# A nanobody against a streptococcal DUF3862 protein: design review

The nanobody covered a mostly helical surface of a DUF3862 domain-containing protein from Streptococcus, where a short run of hydrophobic residues lay among charged and polar side chains. All structures and effects on binding described here were computed from models of the complex, and none was measured.

Target sequence: MKSKKLYYVTALVLASLSLAACSNTNNQTKTTTTSSSTNQIQAKNQDVRLSFNKVTTGTAANNFQGGSTLEQLVALFGQPTTHEQRQAGDATVEAYTWQIDAVSIEAQLYNNSTIAKSISNFSFIRDAKTSLADYQKLKVGQTTYSQAVQLLGEPDVMSHAVSSDAEQGQAIWTSGLKGESGTQIQLTFTNSVLATENQVGLTN

Starting nanobody: EVQLVESGGGLVQTGDSLRLSCAASGSDLSDGVMAWFRQAPGKQRELVARVIGSEGTIYADFAKVRFTISRDTAKQTVYLQMSSLRPEDTAVYYCAVFHDGELYWGQGTQVTVSS

Structure prediction before any mutation:
């Protein structure tokens, strides 16, 4: 009997281009109309980012069912920008992408159930409150994803995927951090527990 | 149980305007995503527009110019204002709400646009 194994590959893209674009515009003269249009784009993209939190993935225990269906994703993000079939281990999955302004979303579905999701090219506009001391409270092998969000705030970008072997997550913070431009936190999770941690540039 | 009741469909002429309404009940849907879908004969159901909150809108390409989605959160009601209607807009229009991981559907309202 042939067993099906699902692998996933999700790539998180650093928001460095978005951050660099914001830095460049800080030194430019702009009109009131430009500022109003920028606020509308940010508000829409934040709504998209928060809608991403409503996407659920299936579980290996439930034969990867219970994840968001394509029609549910369409209600959240609109019609997909691209669609292709991919191999994920022994199974074929449907990969969909949405390009909404600069924000990129991908979902992979097995039997019309989301098994992998990712969002990239987004950064919140928020006060720099997360410090090196907050980061130092993380404990590899103990801190859950939920606890990391409680300590650090919502990640700017993230991915989550379910395979036959484990659930894997990645999360990146590029905003709300105490530090110079380019400050980041990068975490990975296995079965919702912190597996690796990395930071650049955090201060107290 | 979430219940959705659409109204406002009917037979209209090319170029007319029409406003669809959908009242939602049975749960607090303030954090939900409300949407309109449509299904023309022989075609797959497709998104027309969705709104989260009062201003978080996404439109299908065919709807961006001619249709406006809006929401009255206090009444838990979503509207679709359709302008410059064309025969190809003929379809059953479905109200939908995405809430707590589930997508709930109304029974649909027929819109028929004659030449």
């Amino acid at each position: 009997m042939k067993s099906k194994k699902l692998y996933y590959v999700t790539a998180l893209v650093l928001a460095s281009l978005s951050l660099a674009a914001c830095s460049n515009t800080n030194n430019q003269t702009k009109t009131t109309t430009t500022s109003s249009s920028t606020n509308q784009i940010q508000a829409k993209n934040q709504d998209v980012r928060l809608s991403f939190n409503k996407v659920t993935t299936g579980t290996a225990a439930n034969n990867f069912q219970g994840g968001s269906t394509l029609e549910q994703l369409v209600a959240l993000f609109g019609q997909p920008t691209t669609h292709e079939q991919r191999q994920a281990g022994d199974a074929t999955v449907e990969a969909y992408t949405w390009q909404i302004d600069a924000v990129s979303i991908e979902a992979q579905l097995y039997n019309n159930s989301t098994i992998a999701k990712s969002i990239s090219n987004f950064s919140f506009i928020r006060d720099a409150k997360t410090s090196l001391a907050d980061y130092q409270k993380l404990k590899v092998g103990q801190t859950t994803y939920s606890q990391a969000v409680q300590l650090l705030g919502e990640p700017d970008v993230m991915s989550h995927a379910v395979s036959s072997d484990a659930e894997q997550g990645q999360a990146i913070w590029t905003s709300g951090l105490k530090g110079e431009s380019g400050t980041q936190i990068q975490l990975t999770f296995t079965n919702s527990v912190l597996a690796t941690e990395n930071q650049v540039g955090l201060t107290n | 149980e979430v219940q959705l009741v659409e109204s406002g469909g009917g037979l209209v002429q090319t170029g007319d305007s029409l406003r669809l309404s959908c009242a939602a009940s049975g749960s607090d849907l303030s954090d939900g995503v409300m949407a309109w879908f449509r299904q023309a004969p022989g075609k797959q159901r497709e998104l027309v527009a969705r709104v989260i909150g009062s201003e978080g809108t996404i439109y299908a390409d065919f709807a961006k110019v001619r249709f406006t989605i809006s929401r009255d959160t206090a009444k838990q009601t979503v509207y679709l204002q359709m302008s410059s209607l064309r025969p190809e807009d003929t379809a059953v229009y479905y109200c939908a709400v995405f809430h707590d991981g589930e997508l709930y559907w109304g029974q649909g309202t027929q819109v028929t646009v004659s030449s």

Residues are numbered sequentially along each chain, not by an antibody scheme.

In the starting model, the binder's CDR1 met target K54 through D31 and V33. In CDR2, R50 hydrogen-bonded to target S51 and the backbone of L76, while I52 and I58 rested on target D47 and F77, respectively. CDR3 gathered F98, G101 and L103 around target Q72. The framework also took part, with F37 and L47 against target V74, and R45 and W105 against target E71.

## 1. G32S and H99F

The first design swapped G32 in CDR1 for serine and H99 in CDR3 for phenylalanine. Neither old residue kept a steady contact with the target. The new form was predicted to perform better than the start, and it became the incumbent, the design on which further swaps were made.

Neither new residue engaged the target, but nearby binder D31 gained a salt bridge to target K54. An indirect effect on loop shape was plausible, though neither swap could be credited alone.

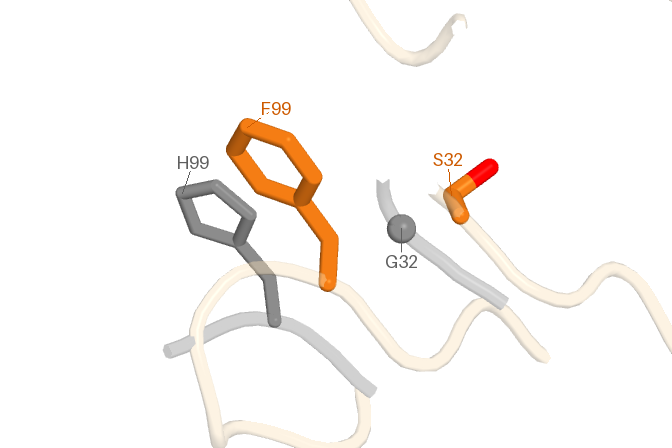
G32S and H99F, with no target residue near enough to draw; close-ups show old side chains in gray, new ones in orange and target residues in blue. Here and below, any dashes link polar atoms that lie close in one sampled model; the text goes by what most predictions agree on, which may be fewer bonds.

## 2. I58Q

I58Q put glutamine in place of the CDR2 isoleucine that lay against target F77. Under this swap, the interface was predicted to become far weaker, and the incumbent stayed.

The binder could not be placed with confidence, so there were no new contacts to read. A flexible, polar amide was probably a poor substitute for a compact hydrocarbon beside the target's phenylalanine.

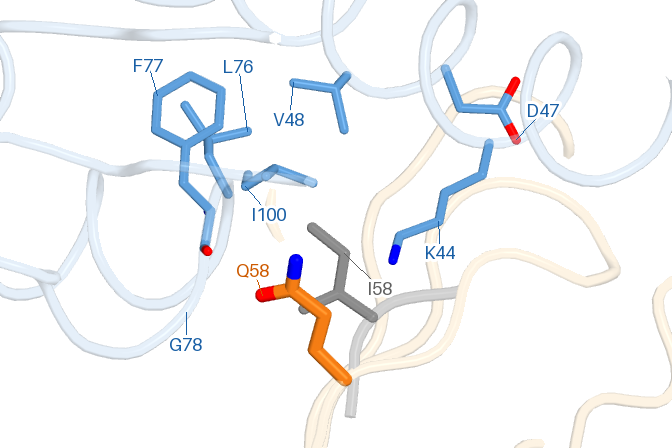
I58Q, with target residues including D47, V48, F77 and I100.

## 3. I58L and L103F

This design combined I58L, at the contact with target F77, and L103F, where the CDR3 leucine lay against target E71 and Q72. The computed verdict was strongly destabilizing for binding, and both swaps were dropped.

L58 touched target F77 and G78, F103 added target A75, and binder R50 gained a hydrogen bond to that alanine's backbone. Binder F37, however, came away from target V74. The altered shapes may have shifted the binder's seating, though either swap could have been responsible.

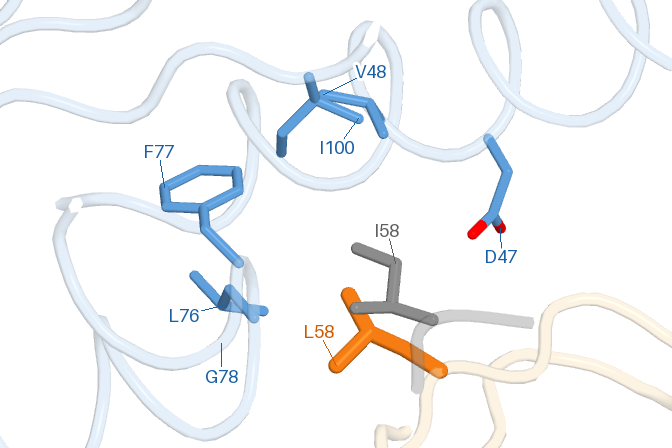
I58L, with target residues including L76, F77 and G78.

## 4. G56Y and L103Q

G56Y replaced a CDR2 glycine that only grazed target D47, and L103Q replaced the leucine on target E71 and Q72. The predicted strength of binding shrank sharply, so neither was kept.

No reliable pose emerged. New bulk at 56 and lost hydrophobic packing at 103 were both plausible causes, and this pairing could not separate them.

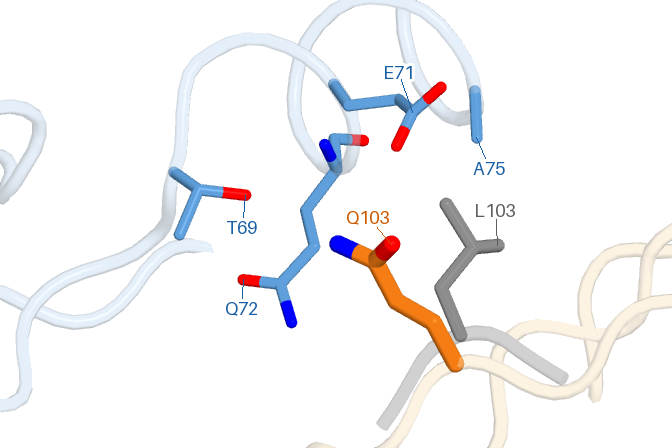
L103Q laid onto the earlier design's pose, with target T69, E71, Q72 and A75.

## 5. G56D

G56D placed aspartate where the glycine brushed target D47. Modelling suggested much poorer binding, and the glycine stayed.

D56 pressed against target D47, bringing like charges together. Binder R50 lost the salt bridge it made with D47 in the incumbent, and binder V33 left target K54. Repulsion may have contributed, but so may simply adding a side chain where the loop relied on glycine's small size and flexibility.

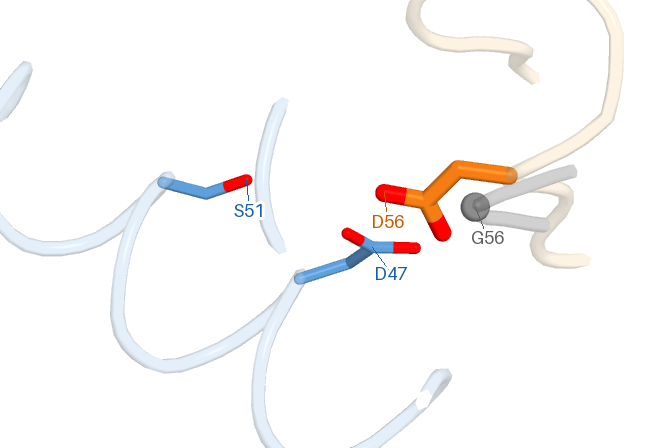
G56D beside target D47 and S51.

## 6. D31E and E55P

D31E lengthened the CDR1 acid that paired with target K54, while E55P replaced a CDR2 glutamate with no lasting target contact. This form was predicted to perform on a par with the incumbent and was not adopted.

E31 met target K54 through a backbone hydrogen bond, without the salt bridge. P55 stayed clear of the target, and binder I52 settled against target D47. The swaps may each have been harmless, or their effects may have cancelled.

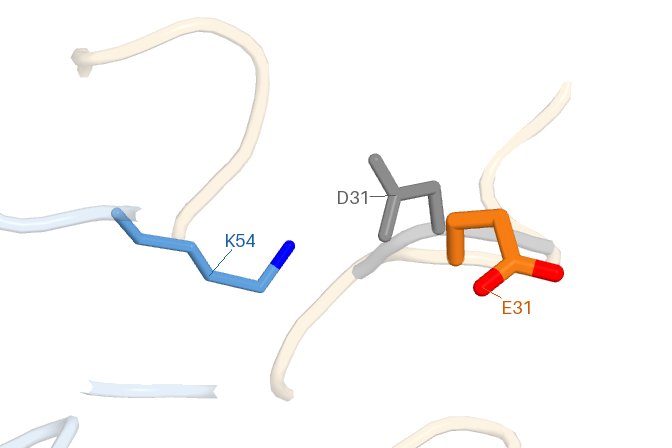
D31E beside target K54.

## 7. E55N

E55N exchanged the same unengaged glutamate for a shorter, neutral asparagine. The interface was expected to become stronger, and this design became the incumbent.

N55 had no steady partner on the target either, so the contacts did not explain the gain. A change in the loop's preferred shape or local charge was possible.

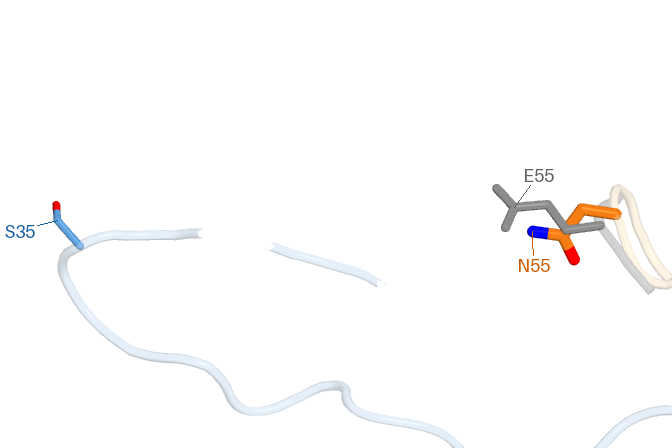
E55N, with target S35.

## 8. I52T

I52T replaced a CDR2 isoleucine that, in the incumbent, only skimmed target D47 and S51. The swap was computed to be stabilizing for binding and was carried forward.

T52 touched those residues just as lightly. Elsewhere, binder V33 gained contact with target L76, and binder L103 with target A75. The benefit therefore seemed indirect, perhaps a closer seating of the neighboring hydrophobic groups.

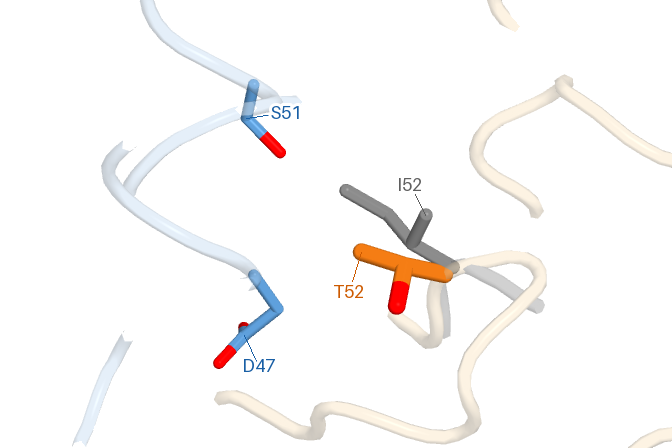
I52T beside target D47 and S51.

## 9. R50G

R50G removed the CDR2 side chain that formed a salt bridge with target D47 and hydrogen bonds with target S51 and the L76 backbone. Predicted binding strength fell steeply, and arginine was retained.

G50 made no lasting contact, and binder F37 lost target V74. Arginine's long reach and several hydrogen-bond donors probably tied together two stretches of the target that glycine could not reach.

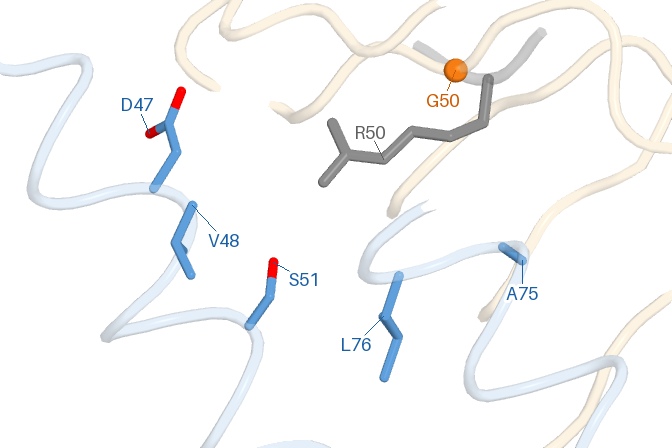
R50G, with target D47, V48, S51, A75 and L76.

## 10. V33M and F98Y

V33M lengthened the CDR1 valine resting on target K54 and L76, and F98Y added a hydroxyl to the CDR3 ring against target K54, Q72 and L76. The calculation suggested poorer binding, and the incumbent stood.

Y98 kept the ring's contacts and added hydrogen bonds to target S68 and the K54 backbone, while M33 moved to target A75. Binder D31 lost both its salt bridge and its hydrogen bond to target K54, and binder F37 lost target V74. The new bonds apparently did not repay these losses, which could not be assigned to one swap.

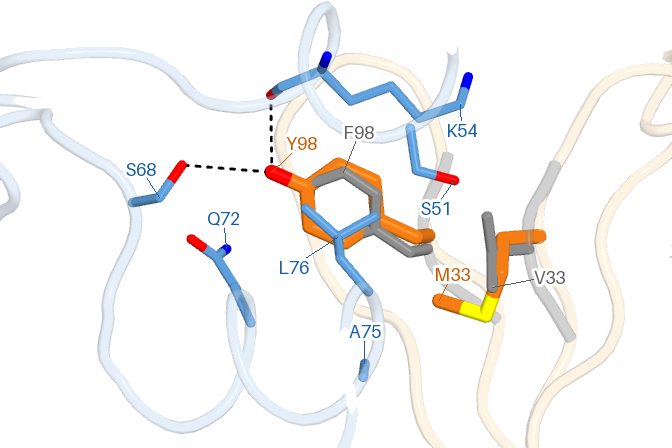
F98Y and V33M, with target residues including K54, S68, A75 and L76.

## 11. I58T and L103V

I58T shortened the side chain on target F77, and L103V shortened the one spanning target E71, Q72 and A75. This form was predicted to perform far worse than the incumbent and was set aside.

Its position on the target was too uncertain to interpret. Trimming two hydrophobic contacts at once may have removed too much packing, with the share of each unknown.

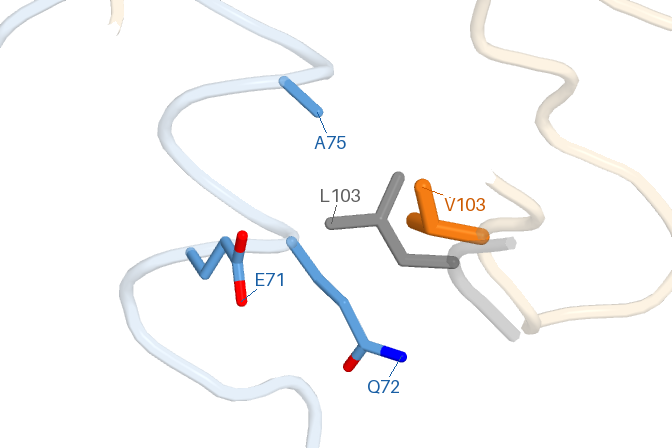
L103V, with target E71, Q72 and A75.

## 12. T52I and L103I

T52I restored isoleucine where threonine lightly met target D47 and S51, and L103I moved the branch point of the side chain on target E71, Q72 and A75. Under these swaps, the modelled interface became far weaker, and neither was kept.

I52 remained marginal, while I103 reached only target Q72. Binder V33 lost target L76, and binder F37 lost target V74. Undoing the earlier gain at 52 probably cost something, and isoleucine's shape may also have fitted poorly at 103.

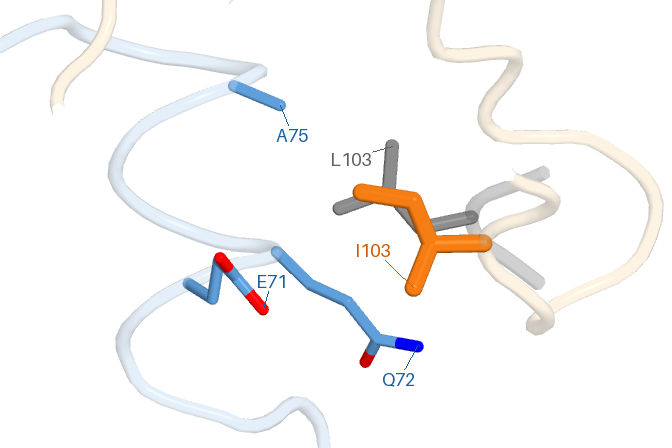
L103I, with target E71, Q72 and A75.

## 13. T52F

T52F put an aromatic ring where threonine grazed target D47 and S51. The computed verdict was roughly neutral for binding, so threonine stayed.

F52 lay against target D47, L50 and K54. The position evidently had room for a large side chain, but the added packing may have been offset by shielding charged target groups from water.

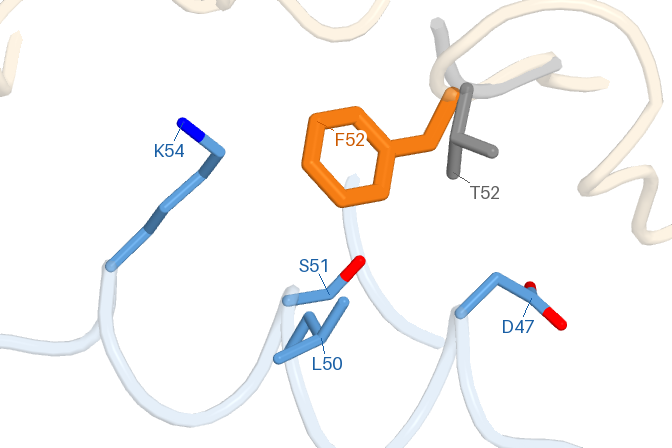
T52F, with target D47, L50, S51 and K54.

## 14. V33F and F98E

V33F enlarged the valine on target K54 and L76, while F98E put an acid in place of the ring on target K54, Q72 and L76. The expected strength of binding shrank greatly, and the pair was discarded.

E98 formed a salt bridge with target K54 but gave up Q72 and L76, and F33 touched target K54, A75 and L76. Binder D31 lost its own salt bridge to that lysine, and binder F37 and L103 lost target V74 and A75, respectively. The acid may merely have taken over an existing charge pair at the cost of aromatic packing, although crowding at 33 could also have contributed.

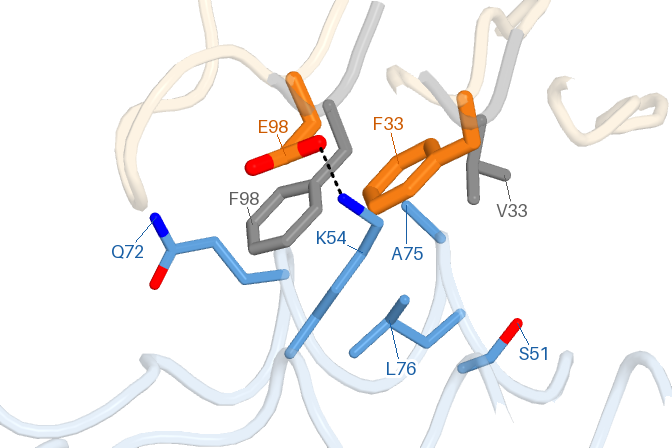
V33F and F98E, with target S51, K54, Q72, A75 and L76.

## 15. L103F

L103F, this time alone, enlarged the leucine lying across target E71, Q72 and A75. Modelling pointed to much poorer binding, and leucine was kept.

F103 touched the same residues, yet binder F37 lost target V74, as in design 3. The rigid, larger ring may have propped the framework away from the helix. This swap could thus have accounted for that earlier loss, leaving the effect of I58L unresolved.

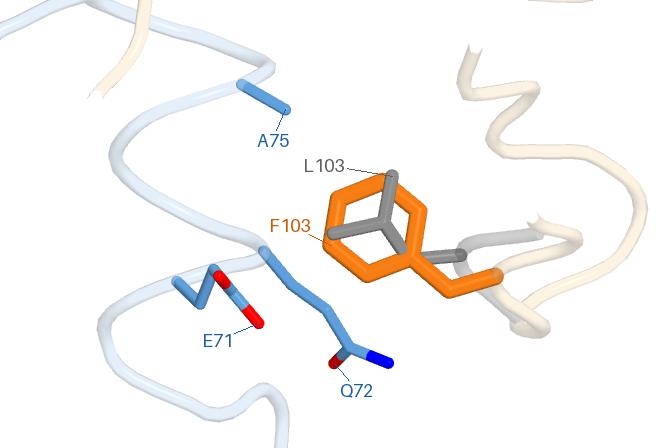
L103F, with target E71, Q72 and A75.

## 16. L103V

L103V alone shortened the same leucine on target E71, Q72 and A75. The valine form was predicted to perform far worse than the incumbent, which stayed.

V103 reached only target Q72, and binder R50 lost its hydrogen bond to target S51. Since a larger and a smaller hydrophobic residue had each fared badly, the site appeared to select for leucine's particular length and shape.

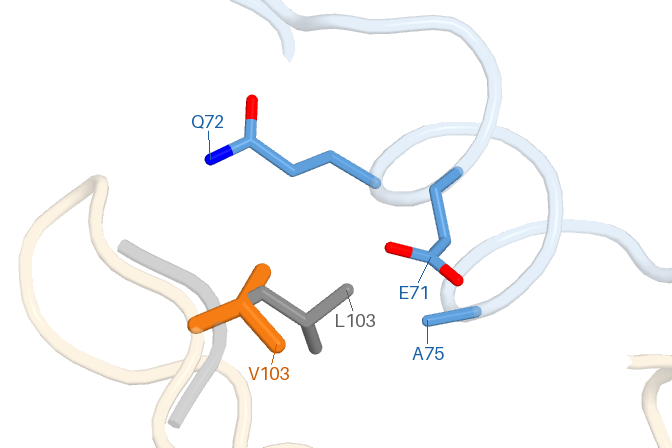
L103V as a single swap, with target E71, Q72 and A75.

## 17. R50I

R50I put a hydrophobic residue in place of the arginine bonded to target D47, S51 and the L76 backbone. The interface was predicted to weaken, and the swap was not adopted.

I50 rested on target A75 and F77, and binder T52 gained a hydrogen bond to target D47. These contacts may explain why the loss was milder than with glycine, but they apparently could not replace arginine's polar network.

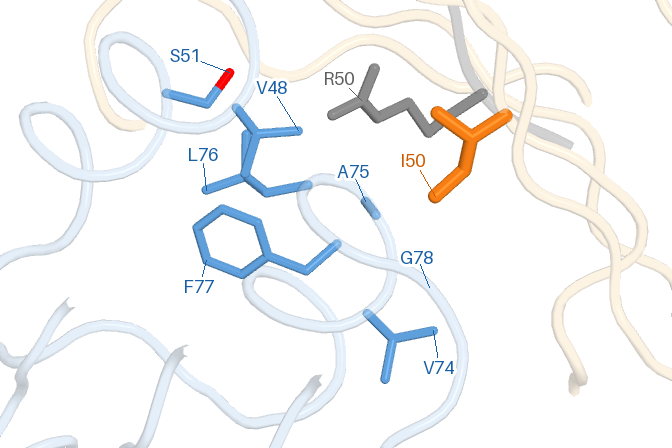
R50I, with target residues including S51, A75, L76 and F77.

## 18. G56L

G56L added an uncharged side chain to the glycine that skimmed target D47. It was computed to be strongly destabilizing for binding, and the incumbent held.

L56 lay against target D47, while binder V33, R50 and L103 lost their respective contacts with target L76, S51 and A75. With leucine and aspartate both costly, charge alone was an unlikely explanation. The loop more probably needed glycine's small size or backbone freedom.

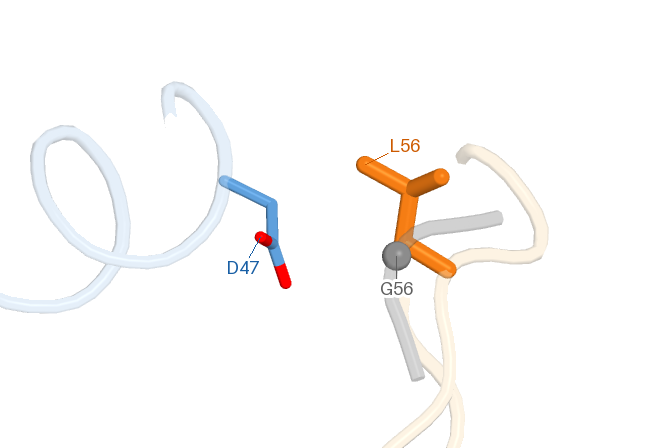
G56L beside target D47.

## The resulting nanobody and the target's preferences

The best overall was design 8, carrying G32S, I52T, E55N and H99F. It was predicted to bind far better than the start, with a confidently modelled interface.

Final nanobody: EVQLVESGGGLVQTGDSLRLSCAASGSDLSDSVMAWFRQAPGKQRELVARVTGSNGTIYADFAKVRFTISRDTAKQTVYLQMSSLRPEDTAVYYCAVFFDGELYWGQGTQVTVSS

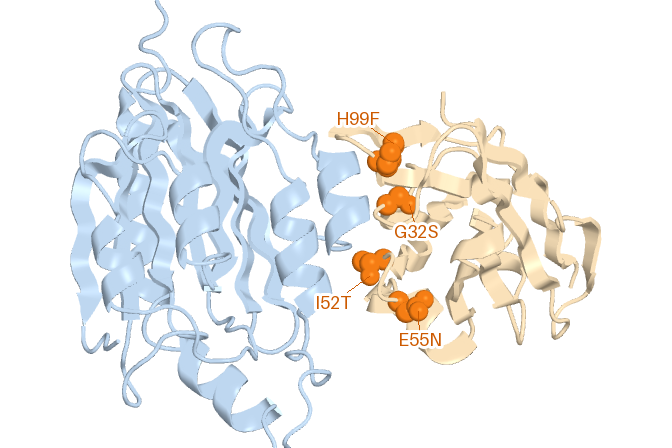
The whole final complex, with the target in pale blue, the binder in pale orange and the side chains that differ from the start as orange spheres.

The predictions favored keeping the main contacts and adjusting the residues around them. In CDR2, that meant arginine at 50 to link target D47, S51 and L76, isoleucine at 58 against target F77, and glycine at 56. In CDR3, it meant leucine at 103 across target E71, Q72 and A75, with G101 hydrogen-bonded to target Q72. Around target K54, the favored binder set was aspartate at 31, valine at 33 and phenylalanine at 98, although these were only changed in paired swaps and glutamate at 31 appeared tolerable. The framework's hydrophobic F37 and L47 on target V74, and its R45 and W105 on target E71, also carried the interface but were never varied.

The predicted gains came from binder positions with little or no direct contact: 52, 55 and the pair 32 and 99. The predictions argued against adding a side chain at 56, making 58 polar, resizing 103 or removing the arginine at 50. They also disfavored designs that bought new contacts at the expense of existing ones, most often the contact between binder F37 and target V74.